# A two-helix minibinder for a Thiothrix response regulator

The target was a response regulator from Thiothrix, or possibly one domain of it.

Target sequence: MAKILVVDDDKLTRMMLNDALSEAGHQVIEADDGKKVATLLKQHFPHILITDIIMPDQEGIETILQMKREHPALPIIAISGHYNYLKMAETFGASAIMLKPIDEAQLLKNIDELLASL

Starting binder sequence: MKEEELKKLEKDYEKAVDELIKEFKKLVDEAEDKGDDKEVSRVIKKYLKIMQDLEEEYEEQVEKVLGLQ

Predicted starting complex, target first:
């Protein structure tokens, strides 16, 4: 079981992800803004980052670049309603990409695979 | 006729998206090599907007082929 940081400015998406991940036995840390990610990583040492790409203050692409630079071993799952943004995220080092609406079974499978490769 | 036209639009769009991502990565890598964080942020914001505009243009072209508005 893992500690997972979820970053998405949409409350309903955060709630759905929290419910699915918590039911699977993971600990969830939430943020509604990419600006908070570095602080939360330092406070909680999560095993996986799940991030939305389009956010008001700090774009998910910037967050991915920063995390790959500062925490190169941290697996990142990028999520978006737009596949082309996911392709961009993958190009910059996202470990997995998922199109909204999120398939919970596939999310848990992706997490299990990423954790196994740590 | 419409099906062939839609397939061509999709193929051209996918090619344009792939080329845009390549250019985007090249510019970000160059800015990172120079340590120019402001340029990295500028390029990211610029290319996300260009991607959005490209997608909107594609959707408009598909709607014209289908006779929608």
């Amino acid at each position: 079981m893992a500690k997972i940081l979820v970053v998405d400015d949409d409350k309903l998406t955060r709630m759905m992800l929290n419910d699915a991940l918590s039911e699977a036995g993971h600990q969830v840390i939430e943020a509604d803004d990419g600006k908070k990610v570095a602080t939360l990583l330092k406070q909680h040492f999560p095993h996986i980052l799940i991030t939305d790409i389009i956010m008001p203050d700090q774009e998910g692409i910037e967050t991915i670049l920063q995390m790959k630079r500062e925490h190169p071993a941290l697996p990142i799952i990028a999520i978006s309603g737009h596949y082309n943004y996911l392709k961009m995220a993958e190009t910059f080092g996202a470990s997995a990409i998922m199109l909204k609406p999120i398939d919970e079974a596939q999310l848990l499978k992706n997490i299990d695979e990423l954790l196994a490769s740590l | 006729m419409k099906e062939e036209e839609l397939k061509k639009l999709e193929k051209d769009y996918e090619k344009a998206v792939d080329e845009l991502i390549k250019e985007f990565k090249k510019l970000v890598d160059e800015a990172e090599d120079k340590g120019d964080d402001k340029e990295v942020s500028r390029v990211i914001k610029k290319y996300l907007k260009i991607m959005q505009d490209l997608e909107e243009e594609y959707e408009e072209q598909v709607e014209k082929v289908l006779g929608l508005q």

All structures here were modeled, so every effect on binding is a prediction and not a measurement.

## Around target F92 and R69

The first step, Y47M in binder helix 2, brought a gain in predicted affinity. Y47 had only grazed target M88, whereas methionine settled against both M88 and F92. A flexible, nonpolar side chain probably fitted this greasy patch better than a rigid ring with a hydroxyl. The gain came even though binder F24 lost its packing with those same residues and binder M51 drew away from target Y85. This design became the template.

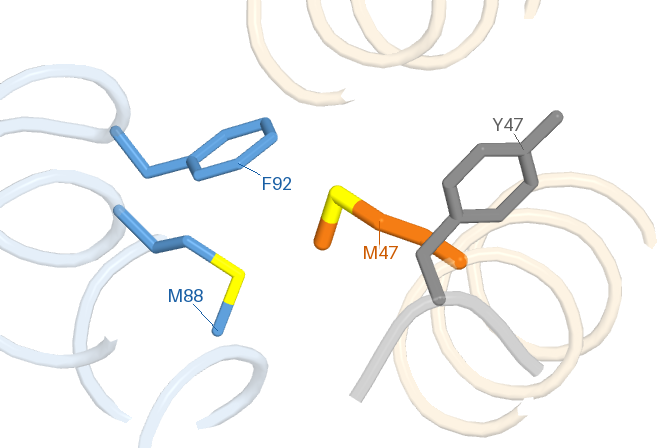
Y47M beside target M88 and F92, with the old side chain gray, the new one orange and target residues blue. Throughout, dashed lines are the polar contacts of just the one model drawn; the text goes by what most predictions agree on, which may be fewer bonds.

The binder with K25F, in helix 1, was predicted to underperform the template. Lysine and phenylalanine both lay against target T91 and F92, so the contacts did not explain the loss. Lysine's hydrocarbon stem may already have supplied the packing needed there.

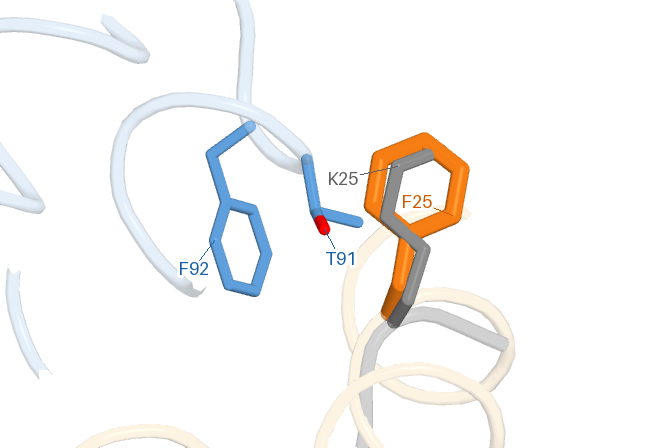
K25F with target T91 and F92.

Next, E32L was examined, and modeled binding was essentially unaffected. Binder E32, further along helix 1, had formed a salt bridge with target R69, while leucine only brushed L65 and R69. The bridge was apparently worth little, as is common for exposed ion pairs. The template kept E32.

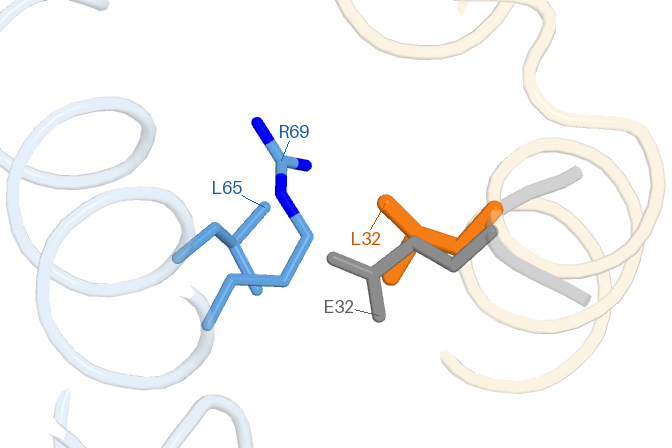
E32L with target L65 and R69.

## The core and its polar border

The variant with D18H and L48Q was set against the template, and its predicted binding was inferior. In helix 1, histidine gave up the salt bridge from D18 to target K87. In helix 2, L48 had rested on target Q58, Y85 and M88, but glutamine only skimmed I61, Y85 and M88. Binder M51 regained Y85, evidently without compensating. Either the missing charge pair or a polar amide in a largely nonpolar site could have been responsible.

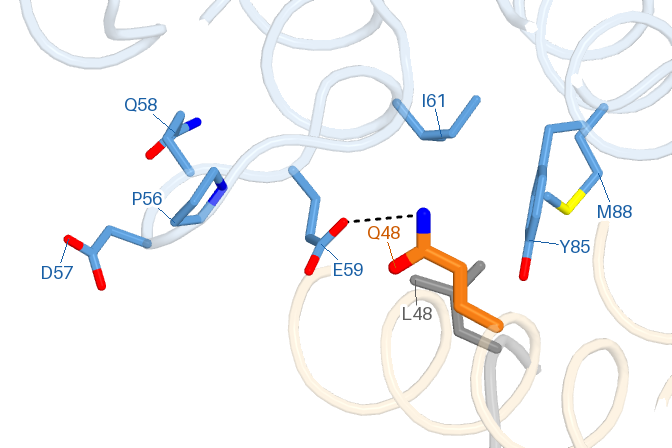
L48Q with nearby target residues, including I61, Y85 and M88.

Combining Y13Q, I21V and I44E led to a large loss of predicted affinity. In the template, binder Y13 hydrogen-bonded to target N84, I21 nestled against K87, M88 and T91, and I44 met Q58, I61 and E62. The variant could not be placed reliably on the target, so its contacts were unknown. A glutamate beside nonpolar I61 and acidic E62 was a plausible liability, but the shorter side chains at 13 and 21 could also have mattered.

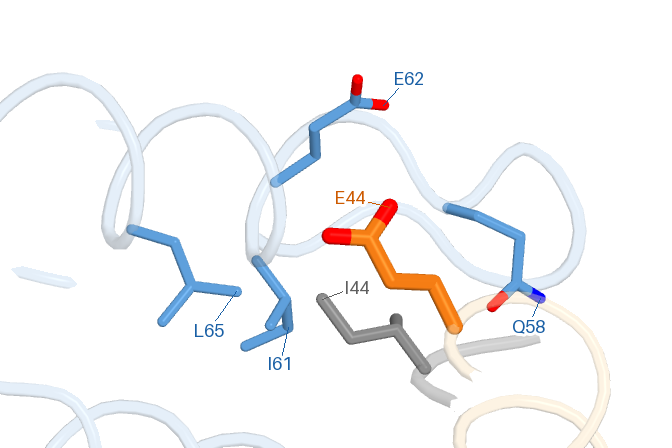
I44E with target Q58, I61, E62 and L65.

The binder with S41R, K45H and L48W, all in helix 2, fell short of the template in the prediction. Arginine leaned on target E62 but lacked the hydrogen bonds that S41 had made to E62 and Q58. H45 made a backbone hydrogen bond with Q58, which K45 had hardly reached. Tryptophan kept target Y85 but left Q58 and M88 for M55 and P56, hydrogen-bonding to the M55 backbone. The bulky ring may have been a poor fit near M88, though this step did not isolate it.

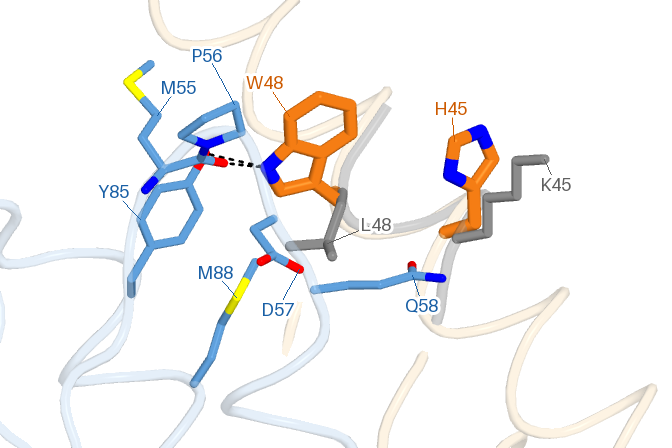
L48W and K45H with target residues including M55, P56, Q58, Y85 and M88.

When V28I was examined in helix 1, predicted binding was diminished. Valine had touched both L65 and F92 of the target, and isoleucine kept only F92. This suggested a snug site where even one more carbon was hard to accommodate.

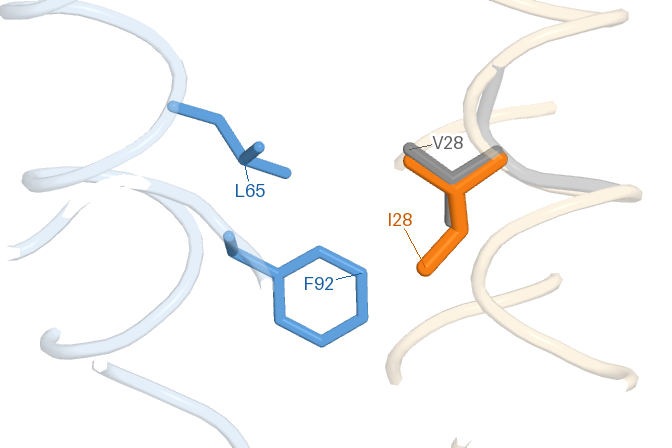
V28I with target L65 and F92.

Set against the template, the variant with I21L and K25R showed far inferior modeled binding. Both new side chains kept their target partners: K87, M88 and T91 for position 21, and T91 and F92 for position 25. Elsewhere, however, binder V17 lost its packing with target N84, M47 with M88, and L48 with Y85. These chemically conservative changes may together have shifted how the helices sat.

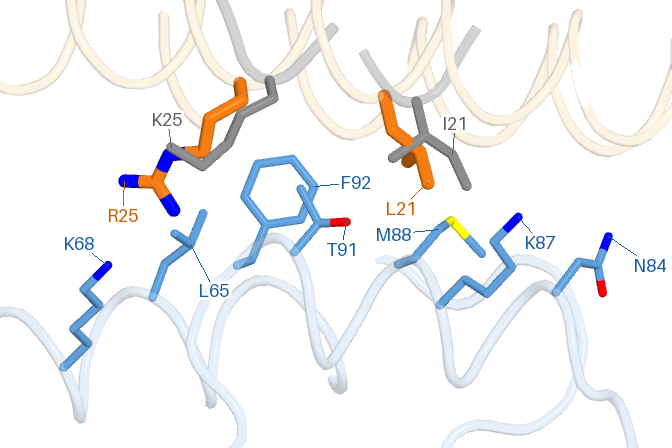
I21L and K25R with target residues including K87, M88, T91 and F92.

## Along target H82 to F92

Pairing L48M with E55I in helix 2 gave a gain in predicted affinity. M48 kept target Y85 and M88 and exchanged Q58 for E59. Binder E55 had by then made only glancing contact with target M55, whereas isoleucine lay against the rings of H82 and Y85. Binder K45 also gained a salt bridge to target E62, and M51 returned to Y85. Fuller nonpolar coverage of Y85 was a likely reason, although neither change could be credited alone. Both entered the template.

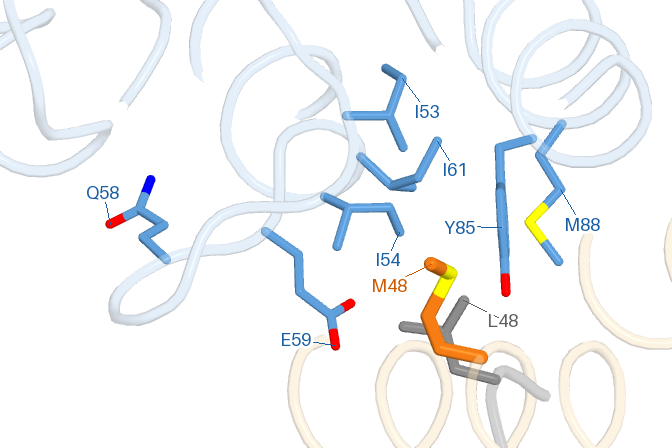
L48M with target residues including E59, Y85 and M88.

The binder with I21L alone was predicted to underperform this template. Leucine held on to target K87 and M88 but lost T91. Because the two residues are isomers, the result pointed to shape, with isoleucine's branch near the backbone apparently fitting better.

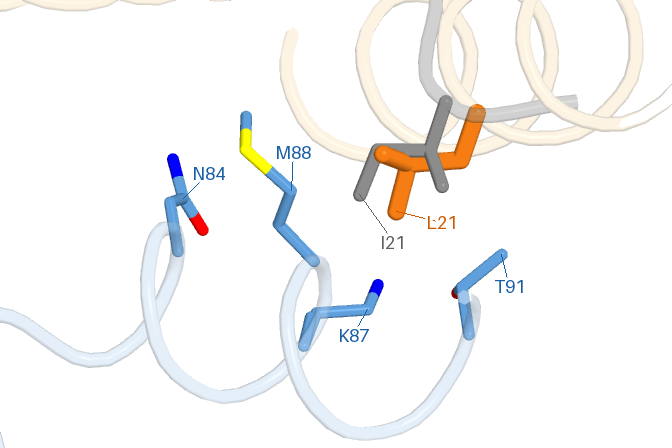
I21L with target N84, K87, M88 and T91.

K25I and E32R were then examined together, and computed binding was greatly diminished. I25 met target T91 and F92 just as lysine had. Binder E32 only brushed target L65 and R69 in this template, and arginine brushed L65 alone. Such small differences did not explain so large a loss. Repulsion from R69 was one possibility, and the earlier K25F result also cast suspicion on replacing the lysine.

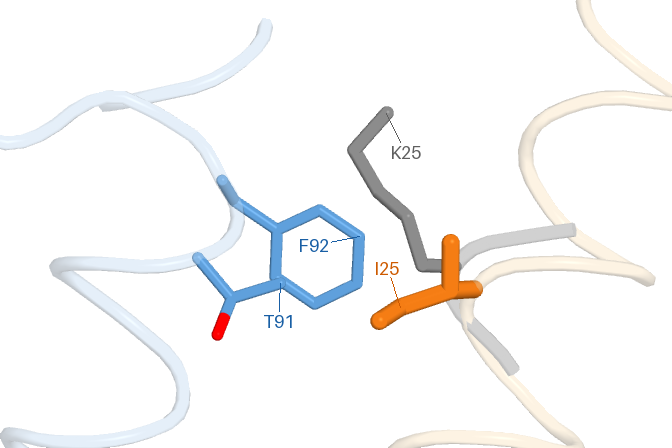
K25I with target T91 and F92.

## The rim of the interface

The S41R variant was compared with the template, and its predicted binding was about the same. Arginine replaced serine's hydrogen bond to target E62 with packing and a salt bridge, while binder K45 lost its own bridge to E62. One ion pair seemed simply to substitute for another, and S41 stayed. Although the template had since changed, this hinted that K45H or L48W lay behind the earlier loss involving S41R.

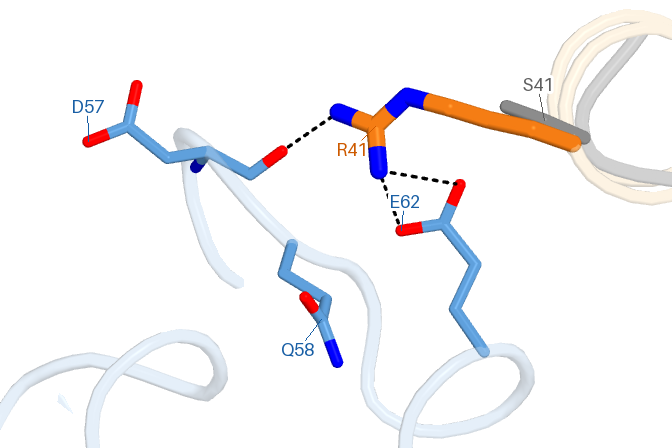
S41R with target D57, Q58 and E62.

V17G with E32P, both in helix 1, produced a loss of predicted affinity. Glycine kept only a trace of valine's contact with target N84, and proline made no lasting contact. Binder Y13 lost its hydrogen bond to N84 and V28 left target L65, while binder D37 paired with target R69 and I44 reached F92. Glycine and proline both tend to destabilize helices, which might have accounted for the rearrangement.

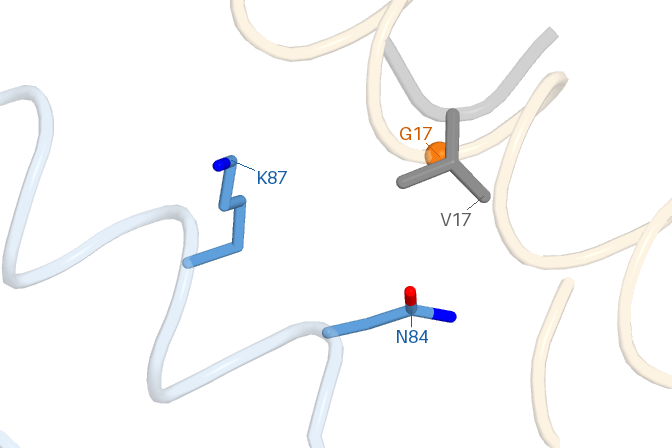
V17G with target N84 and K87.

The binder with K22A and I55D was modeled as weaker than the template. Position 22, in helix 1, had no persistent target contact either way. Aspartate traded the packing of I55 against target H82 and Y85 for a hydrogen bond to N84, and the bridge from binder K45 to target E62 disappeared. A short, charged side chain probably covered those rings poorly, though K22A was not tested separately.

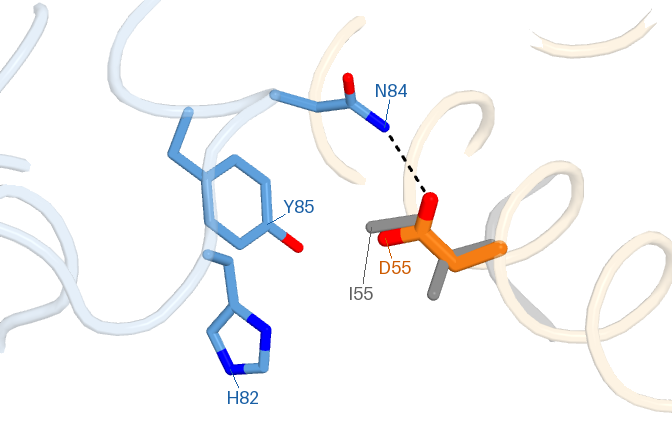
I55D with target H82, N84 and Y85.

On examining I55R, predicted binding proved largely unaffected. Arginine kept contact with target H82 but not Y85. Position 55 therefore did not seem to require a nonpolar residue, perhaps because arginine's long side chain could still lie along the histidine ring. The template retained I55.

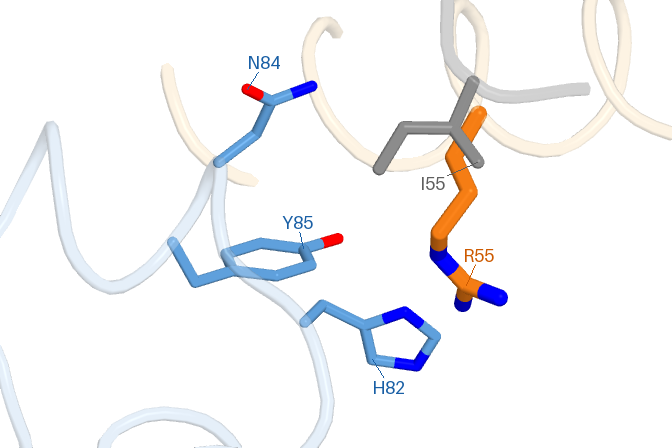
I55R with target H82, N84 and Y85.

The variant with E14A, F24H and S41H was set against the template, and its predicted binding was superior. In helix 1, position 14 stayed clear of the target, and H24 grazed target F92 as phenylalanine had. H41 preserved serine's hydrogen bond to target E62 and added packing against it, while binder K45 lost its bridge there. That made S41H the most visible explanation, but indirect effects from the other changes remained possible. All three joined the template.

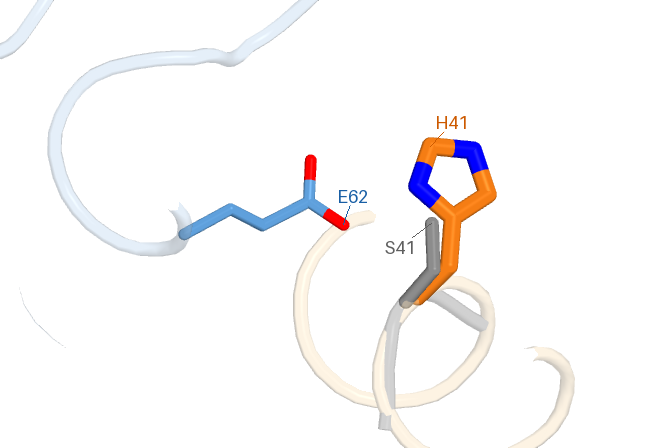
S41H with target E62.

K49R, in helix 2, left predicted affinity at parity. Neither lysine nor arginine engaged the target steadily, and the charge was preserved, so little effect was to be expected. K49 remained.

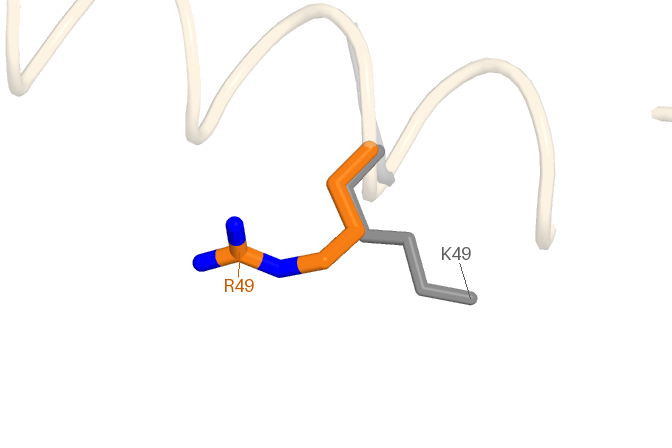
K49R, with no target residue close enough to be drawn.

## The interface as a whole

The best design carried E14A, F24H, S41H, Y47M, L48M and E55I. Its interface was modeled with confidence, and it was predicted to bind far better than the starting binder.

Final binder sequence: MKEEELKKLEKDYAKAVDELIKEHKKLVDEAEDKGDDKEVHRVIKKMMKIMQDLIEEYEEQVEKVLGLQ

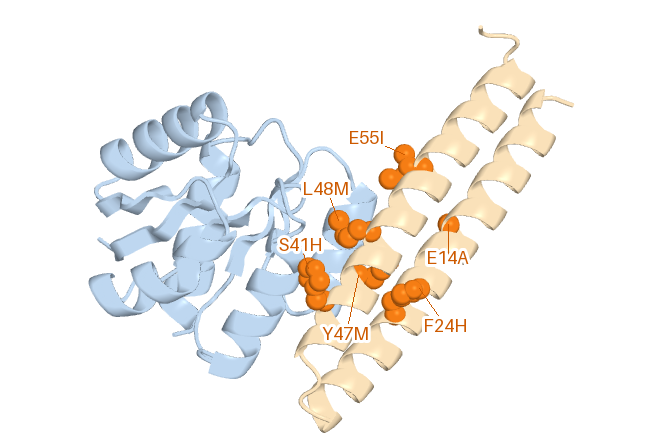
The final complex, with the target pale blue, the binder pale orange and side chains that differ from the start as orange spheres.

The predictions favored close nonpolar coverage of target Y85, M88 and F92. Binder methionines at 47, 48 and 51 supplied it, with I44 beside target I61 and L65, although 51 was never varied and 44 was changed only in combination. Helix 1 appeared to need precise shapes: isoleucine at 21 against target K87, M88 and T91, valine at 28 against L65 and F92, and lysine at 25 along T91 and F92.

At the border, the favored design had binder Y13 and V17 at target N84, D18 opposite K87, and H41 bonding to and resting on E62. Isoleucine or arginine served at binder position 55 beside target H82. The salt bridges to target R69 and E62 appeared dispensable.

The predictions argued most directly against leucine at binder position 21, phenylalanine at 25 and isoleucine at 28. With less certainty, since these came in combinations, they also disfavored glutamine or tryptophan at 48, acidic residues at 44 or 55, arginine at 32, and glycine or proline in helix 1.